The target is a peptidylprolyl isomerase from Comamonas, possibly just one domain of it. The binding site is a surface of strands and neighbouring loops that mixes hydrophobic and charged side chains.

Target sequence: MDINEHCVVALTWVLQDTLGEELDVLHEPAEFLVGGDDLLARIEQALQGHGPGAELALHLEPEEAFGDYDEKLLFLEPRAAFAPGIEEGMLIEAASLPADLATRLPAEHLYTVAQIYPEHVVLDGNHPLAGMALRIRLKVHAVRAASAEETERRSAGTGFFKLQD

Starting nanobody (VHH): EVQLVESGGGLVQAGGSLRLSCAASGFTSSHAIITWYRQAPGKEREWVAAITGRGDTYYADSVKGRFTISRDNSKNTVYLQMNSLKPEDTAVYYCNVLLRILARTYRDYWGQGTQVTVSS

Predicted complex (target, then binder):
Amino acid sequence: MDINEHCVVALTWVLQDTLGEELDVLHEPAEFLVGGDDLLARIEQALQGHGPGAELALHLEPEEAFGDYDEKLLFLEPRAAFAPGIEEGMLIEAASLPADLATRLPAEHLYTVAQIYPEHVVLDGNHPLAGMALRIRLKVHAVRAASAEETERRSAGTGFFKLQD
Amino acid sequence: EVQLVESGGGLVQAGGSLRLSCAASGFTSSHAIITWYRQAPGKEREWVAAITGRGDTYYADSVKGRFTISRDNSKNTVYLQMNSLKPEDTAVYYCNVLLRILARTYRDYWGQGTQVTVSS
Repeated sequence: MDINEHCVVALTWVLQDTLGEELDVLHEPAEFLVGGDDLLARIEQALQGHGPGAELALHLEPEEAFGDYDEKLLFLEPRAAFAPGIEEGMLIEAASLPADLATRLPAEHLYTVAQIYPEHVVLDGNHPLAGMALRIRLKVHAVRAASAEETERRSAGTGFFKLQD
Repeated sequence: EVQLVESGGGLVQAGGSLRLSCAASGFTSSHAIITWYRQAPGKEREWVAAITGRGDTYYADSVKGRFTISRDNSKNTVYLQMNSLKPEDTAVYYCNVLLRILARTYRDYWGQGTQVTVSS
């Protein structure tokens, strides 16, 4: 079956930066809806017309991936507002921030603890891969028709590059 | 190459004013967080003021009401206006920028500093 706007595809991949550093590896096939919210548009375009066994290599500019880095999403907050156990590189959901910060900072962002100073903490509201050009090598393992439920919810259940703690 | 160059330091009498400049090059700084620190002889480096990419400003209690941080994006430069100077303000003043260099990886960059001396 050839891939189109009404398919679920099983993929594996290796995602790299432009220097070849591996950023993410999907070792076991996972299912993604084509034409929904599961895949980047550039990847959906490249998959069109391919079938099981296809191997693709793509270069993605930031605007085709996670967008440009926005320095205005860096925030400087008092160190005293945070628990002693925070660490640089830690991801914090906006809803989990101390209450006074949660009301002042953009909602629905995932925040990275960028730096911890004695007097303050720097939070970064960008997607961790924002501003990066990316290379991806992917393999198509299977193709099937999407169900009505998958089409309605616009997903096969697995988002693309979903960051896990 | 990321560089920060402080200027505008000098000798001034107590009660006087100085304006420090932090000229940035090697990066687009218009929205970066720029921080001023100072270090007096025999003391630890002290945080003084910061300006964020959104334009929010923050001050140490010891300088509130006397110092003002600002940014001129057309000149890629951050300023520290220092009024009502006291002998206790005597120090080498440094500017600092925090930049994301890789995914979730950040680095501080420092200038060489400019001397401010406040005579009584």

Numbering is sequential along each chain, with no antibody scheme applied. Every structure here is computed, and each gain, loss or lack of change is likewise an estimate rather than a measurement. Each round mutates the template, the best design so far, and is compared with it.

## Round 1

With p.Ser30Arg + p.Ala32Gly in CDR1, predicted affinity is higher. Ser30 has no steady contact, whereas the longer, positive Arg30 forms a salt bridge with target Glu71. Position 32 trades a glancing touch on target Glu71 for one on Leu74. The charge pair may explain the gain, though neither mutation is tested alone. Both enter the template.

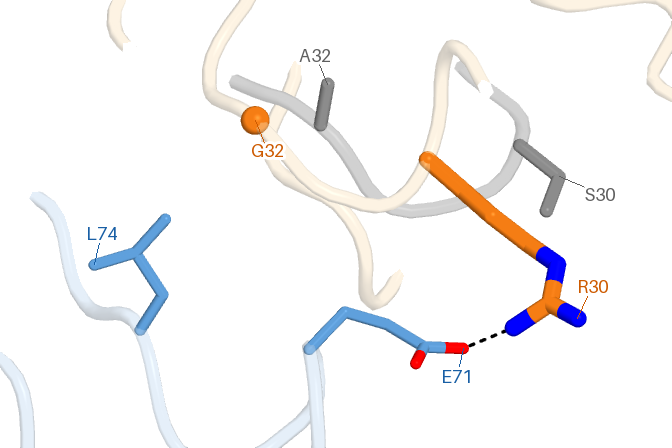
p.Ser30Arg + p.Ala32Gly near target Glu71 and Leu74, with old side chains gray, new ones orange and target residues blue. These views use one predicted model apiece and draw its polar contacts as dashes; some don't hold up in repeat predictions, and the text doesn't count them.

## Round 2

The CDR3 pair p.Ala103Ser + p.Tyr106His is expected to give a much weaker binder. Ser103 still lies against target Pro128 and adds a hydrogen bond to its backbone. His106, like the tyrosine, contacts target Ala114 and hydrogen-bonds to Asp124. Binder His31 loses target Glu71, but the contacts hardly explain so large a drop. The template stays.

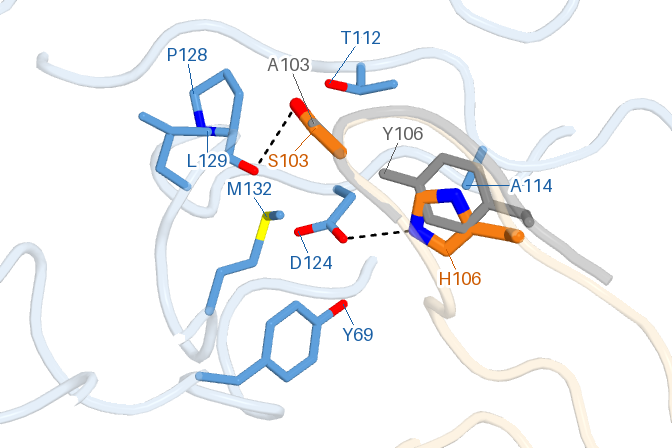
p.Ala103Ser + p.Tyr106His with target Ala114, Asp124 and Pro128.

## Round 3

Combining p.Thr52Asn + p.Ala103Tyr makes predicted affinity higher. In CDR2, Asn52 turns a marginal contact into a hydrogen bond to the backbone of target Leu74. Ala103 reaches only target Pro128, while the tyrosine ring also covers Leu23, Leu129 and Met132, a hydrophobic patch suited to a large side chain. Either could contribute, and both are kept, although binder Arg104 loses target Thr112.

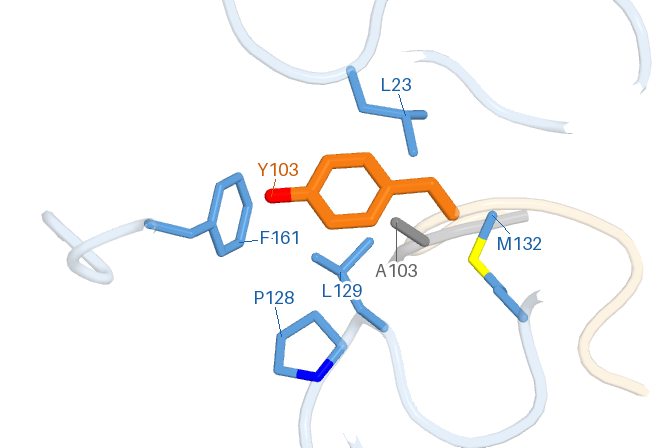
p.Ala103Tyr among target Leu23, Pro128, Leu129 and Met132.

## Round 4

For p.Tyr103Phe + p.Tyr106Ala, predicted affinity is far lower. The variant has no reliable pose, so its contacts are unknown. Phe103 keeps an aromatic ring, but alanine strips position 106 of the ring and hydroxyl that engage target Ala114 and Asp124, plausibly the greater loss. Neither mutation is retained.

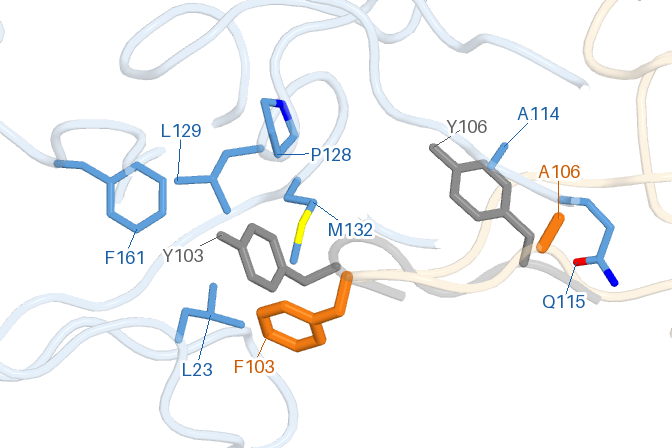
p.Tyr103Phe + p.Tyr106Ala laid onto the template's pose, near target Leu23, Ala114, Pro128 and Met132.

## Round 5

A design carrying p.Leu98Glu + p.Tyr106Phe is expected to be a far weaker binder, and its placement is uncertain. In the template, CDR3's Leu98 rests on target Gln115 and Val122, where a charge could be costly to bury. Phenylalanine also cannot make Tyr106's hydrogen bond to target Asp124. The template is unchanged.

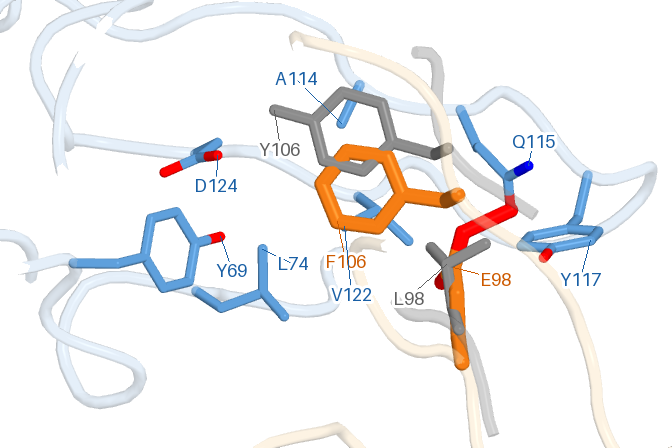
p.Leu98Glu + p.Tyr106Phe near target Gln115, Val122 and Asp124.

## Round 6

After p.Arg30Met + p.Asp108Tyr, predicted affinity is much lower, with no dependable pose. Arg30 only grazes target Tyr69 and Glu71 in this template, while Asp108 in CDR3 hydrogen-bonds to target Tyr117. A bulky ring may fit poorly in place of that small carboxylate. Both mutations are dropped.

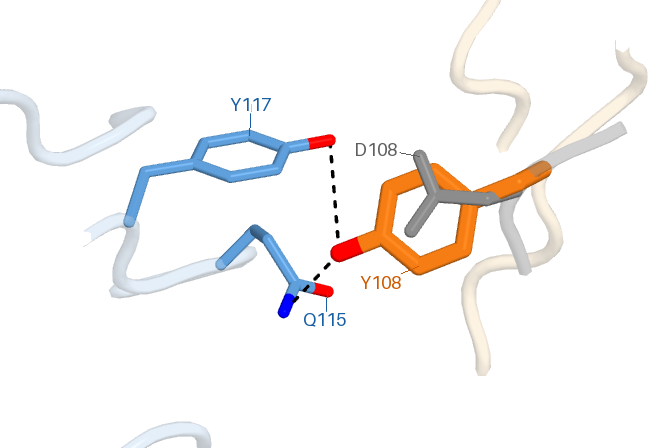
p.Asp108Tyr beside target Gln115 and Tyr117.

## Round 7

The pair p.Asp56Glu + p.Leu98Gln yields a much weaker predicted binder that cannot be placed with confidence. Asp56 in CDR2 merely brushes target Phe75, and glutamate preserves its charge. Suspicion therefore falls on Gln98, which replaces the hydrophobic partner of target Val122 with a polar amide. The template stays.

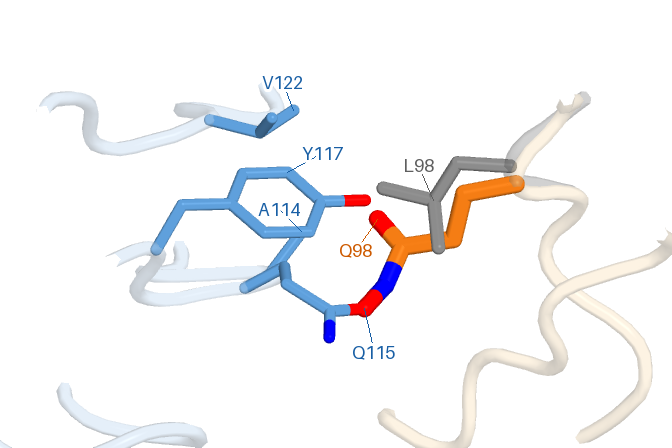
p.Leu98Gln near target Gln115 and Val122.

## Round 8

With p.Arg30Ser + p.Leu98Met, predicted affinity is about the same. Ser30, like the arginine here, scarcely meets target Glu71, so round 1's salt bridge may be dispensable. Flexible, nonpolar Met98 keeps target Gln115 and Val122 and adds Leu74. Binder Tyr106 gains target Gln115, while binder Tyr58 loses its hydrogen bond to the target Leu76 backbone. The template keeps Arg30 and Leu98.

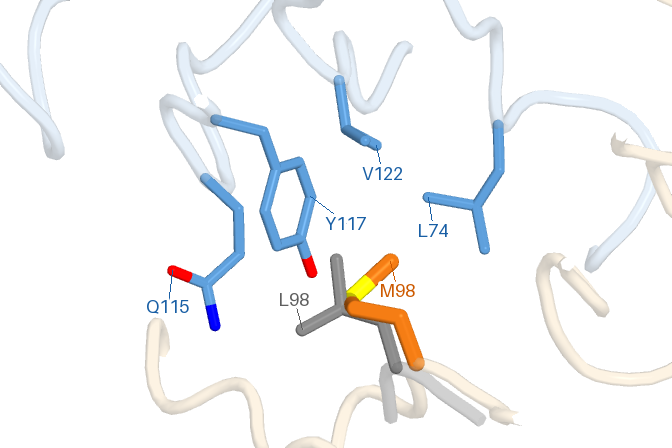
p.Leu98Met with target Leu74, Gln115 and Val122.

## Round 9

Introducing p.Ile33Val + p.Tyr58Leu leaves predicted affinity far lower. Ile33 in CDR1 spans target Leu74, Phe75, Leu76 and Val122, but the shorter valine holds only Val122. In CDR2, Leu58 contacts target Leu76 and His120 but lacks the tyrosine's hydrogen bond to the Leu76 backbone. New contacts from binder Trp47, Asn52 and Tyr106 apparently fail to compensate, and the pair is discarded.

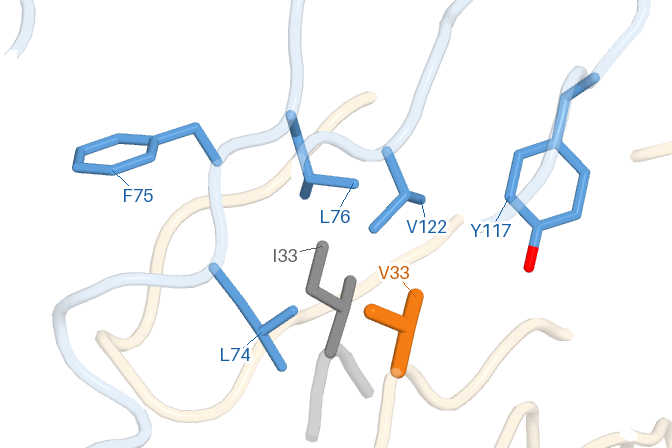
p.Ile33Val facing target Leu74, Phe75, Leu76 and Val122.

## Round 10

The variant p.Tyr58Leu + p.Arg104Asn is expected to be a much weaker binder. Leu58 leaves target Leu76 for His120. Arg104 in CDR3 lies along target Leu91 and Pro128 and hydrogen-bonds to the Gly89 backbone, whereas the shorter asparagine only skims Gly89 and Thr112. Either loss could matter, despite added contacts from binder Trp47 and Asn52. The template stands.

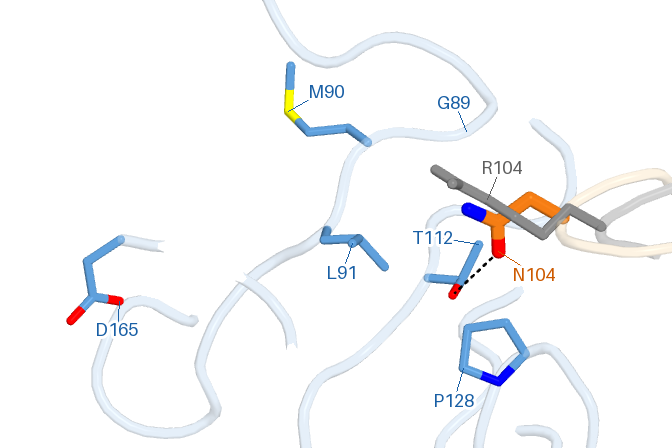
p.Arg104Asn near target Gly89, Leu91, Thr112 and Pro128.

## Round 11

For p.Leu98Tyr + p.Tyr103Trp, predicted affinity is much lower. Both larger rings keep the old contacts and add backbone hydrogen bonds, Tyr98 to target Ala114 and Trp103 to target Pro128. Binder Arg100 gains a salt bridge to target Asp124, but binder Arg104 loses its bond to target Gly89. The extra bulk may disturb CDR3, though the contacts leave the drop largely unexplained. Neither mutation is kept.

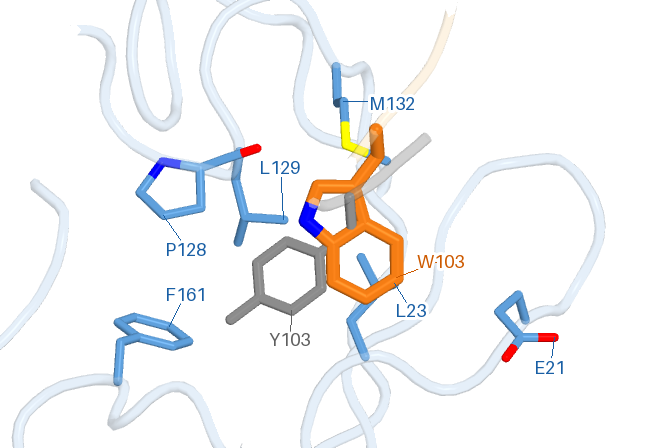
p.Tyr103Trp among target Leu23, Pro128, Leu129 and Met132.

## Round 12

Pairing p.Tyr58Leu + p.Arg104Gly gives a far weaker predicted binder, with no trustworthy pose. The mutations remove the groups that hydrogen-bond to the backbone at target Leu76 and Gly89, and glycine may also loosen CDR3. The template is retained.

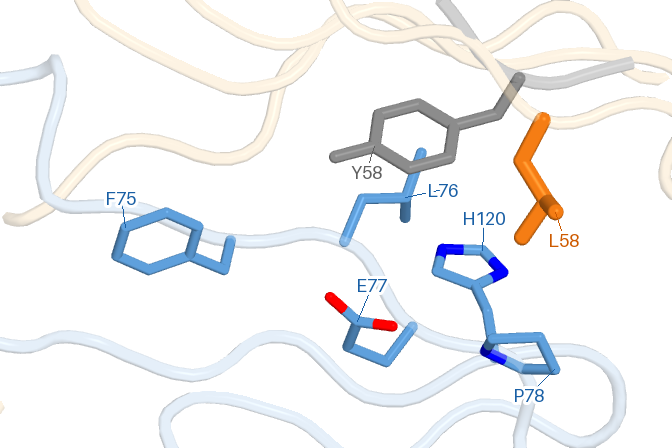
p.Tyr58Leu near target Leu76 and His120.

## Round 13

With p.Leu102Glu + p.Thr105Arg in CDR3, the design is expected to be a stronger binder. Neither position has a steady target contact before or after, so direct contacts do not explain the gain. Swapping an apparently exposed leucine for a charged residue might favor a useful loop shape. Both mutations join the template.

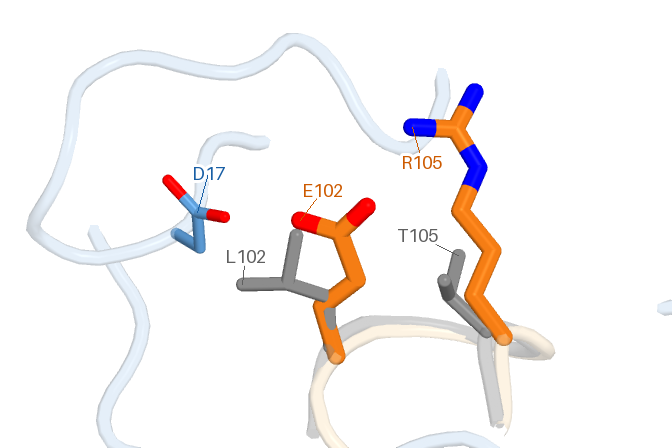
p.Leu102Glu + p.Thr105Arg, with target Asp17 drawn.

## Round 14

Following p.Asp56Thr + p.Tyr106Phe, predicted affinity is lower. Position 56 gives up only a faint touch on target Phe75. Phe106 still lies against target Ala114 and Asp124, but loses Thr112 and the hydrogen bond to Asp124. This suggests that the hydroxyl helps, although round 2 hints that the bond alone is not enough. The template stays.

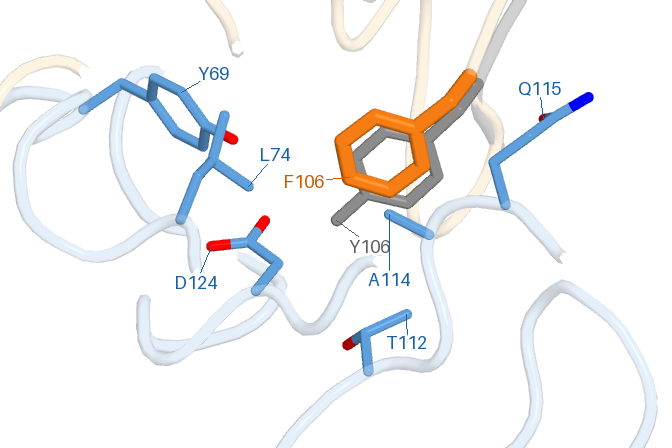
p.Tyr106Phe with target Thr112, Ala114 and Asp124.

## Round 15

On the updated template, p.Tyr58Leu + p.Arg104Gly is again expected to be a far weaker binder. Leu58 exchanges target Leu76 for His120. Arg104 here bonds to the target Gly89 backbone, contacts Leu91, Thr112 and Pro128, and forms a salt bridge with Asp165, while glycine barely reaches Pro128. Binder Tyr103 and Asp108 also shed contacts, suggesting that the effect spreads along CDR3. The pair is not carried forward.

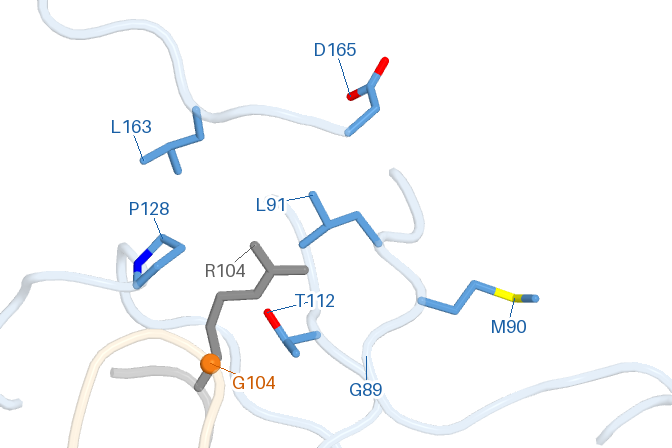
p.Arg104Gly near target Gly89, Leu91, Pro128 and Asp165.

## Round 16

The CDR2 pair p.Arg54Met + p.Tyr58Leu makes predicted affinity much lower. Arg54 lies against target Lys72 and Phe75, and methionine keeps only Lys72. Leu58 touches target Leu76 and His120, but perhaps cannot stand in for a broad aromatic ring. Binder Asp108 also loses its packing against target Tyr117. The template is unchanged.

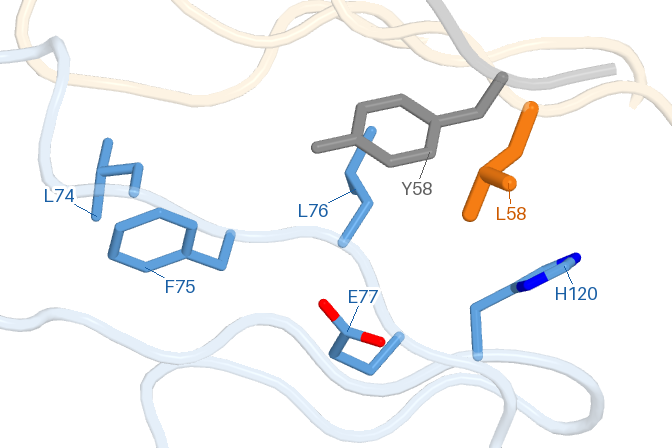
p.Tyr58Leu beside target Leu76 and His120.

## Round 17

With p.Arg54Met + p.Asp108Glu, a weaker binder is expected. Met54 again loses target Phe75. The longer Glu108 keeps a hydrogen bond to target Tyr117 but loses both its packing there and the bond to Gln115. The drop is milder than in round 16, which suggests that Leu58 accounts for part of that larger loss. Neither mutation is adopted.

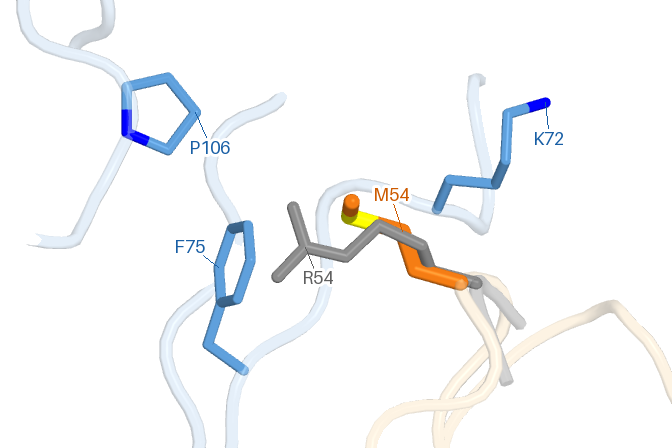
p.Arg54Met near target Lys72 and Phe75.

## What the target favors

The best design comes from round 13 and carries p.Ser30Arg + p.Ala32Gly + p.Thr52Asn + p.Leu102Glu + p.Ala103Tyr + p.Thr105Arg. Its predicted affinity is far higher than the starting nanobody's, and its modelled interface is moderately confident.

Final sequence: EVQLVESGGGLVQAGGSLRLSCAASGFTSRHGIITWYRQAPGKEREWVAAINGRGDTYYADSVKGRFTISRDNSKNTVYLQMNSLKPEDTAVYYCNVLLRIEYRRYRDYWGQGTQVTVSS

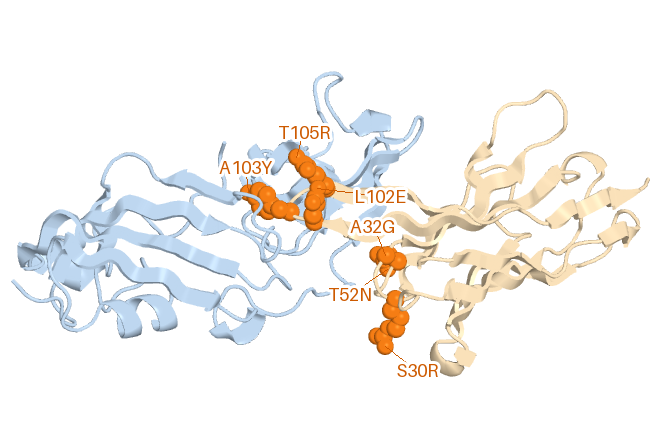
The final complex, with the target pale blue, the binder pale orange and side chains that differ from the start as orange spheres.

Because mutations come in pairs, preferences at single positions are inferences. In CDR3, the predictions favor a nonpolar leucine or methionine at 98 against target Val122, and tyrosine at 103 over the target's Leu23, Pro128, Leu129 and Met132 patch. They also favor the long Arg104 reaching target Gly89 and Asp165, Tyr106 bonding to target Asp124, and the short Asp108 meeting target Gln115 and Tyr117. Binder Arg100, never varied, bonds to the backbone of target Pro128 and Ala130. The charged Glu102 and Arg105 are favored together without steady target contact.

Along target Leu74 to Leu76, the predictions favor binder Ile33 and Tyr58 for packing, Asn52 for a backbone hydrogen bond and Arg54 against target Phe75. Binder Arg30 can pair with target Glu71, but seems less essential.

The models argue against polar or aromatic residues at 98, shorter side chains at 33 or 104, longer ones at 108, and replacing Tyr106. Every variant with Leu58 is a far weaker predicted binder, and extra hydrogen bonds alone do not guarantee higher predicted affinity.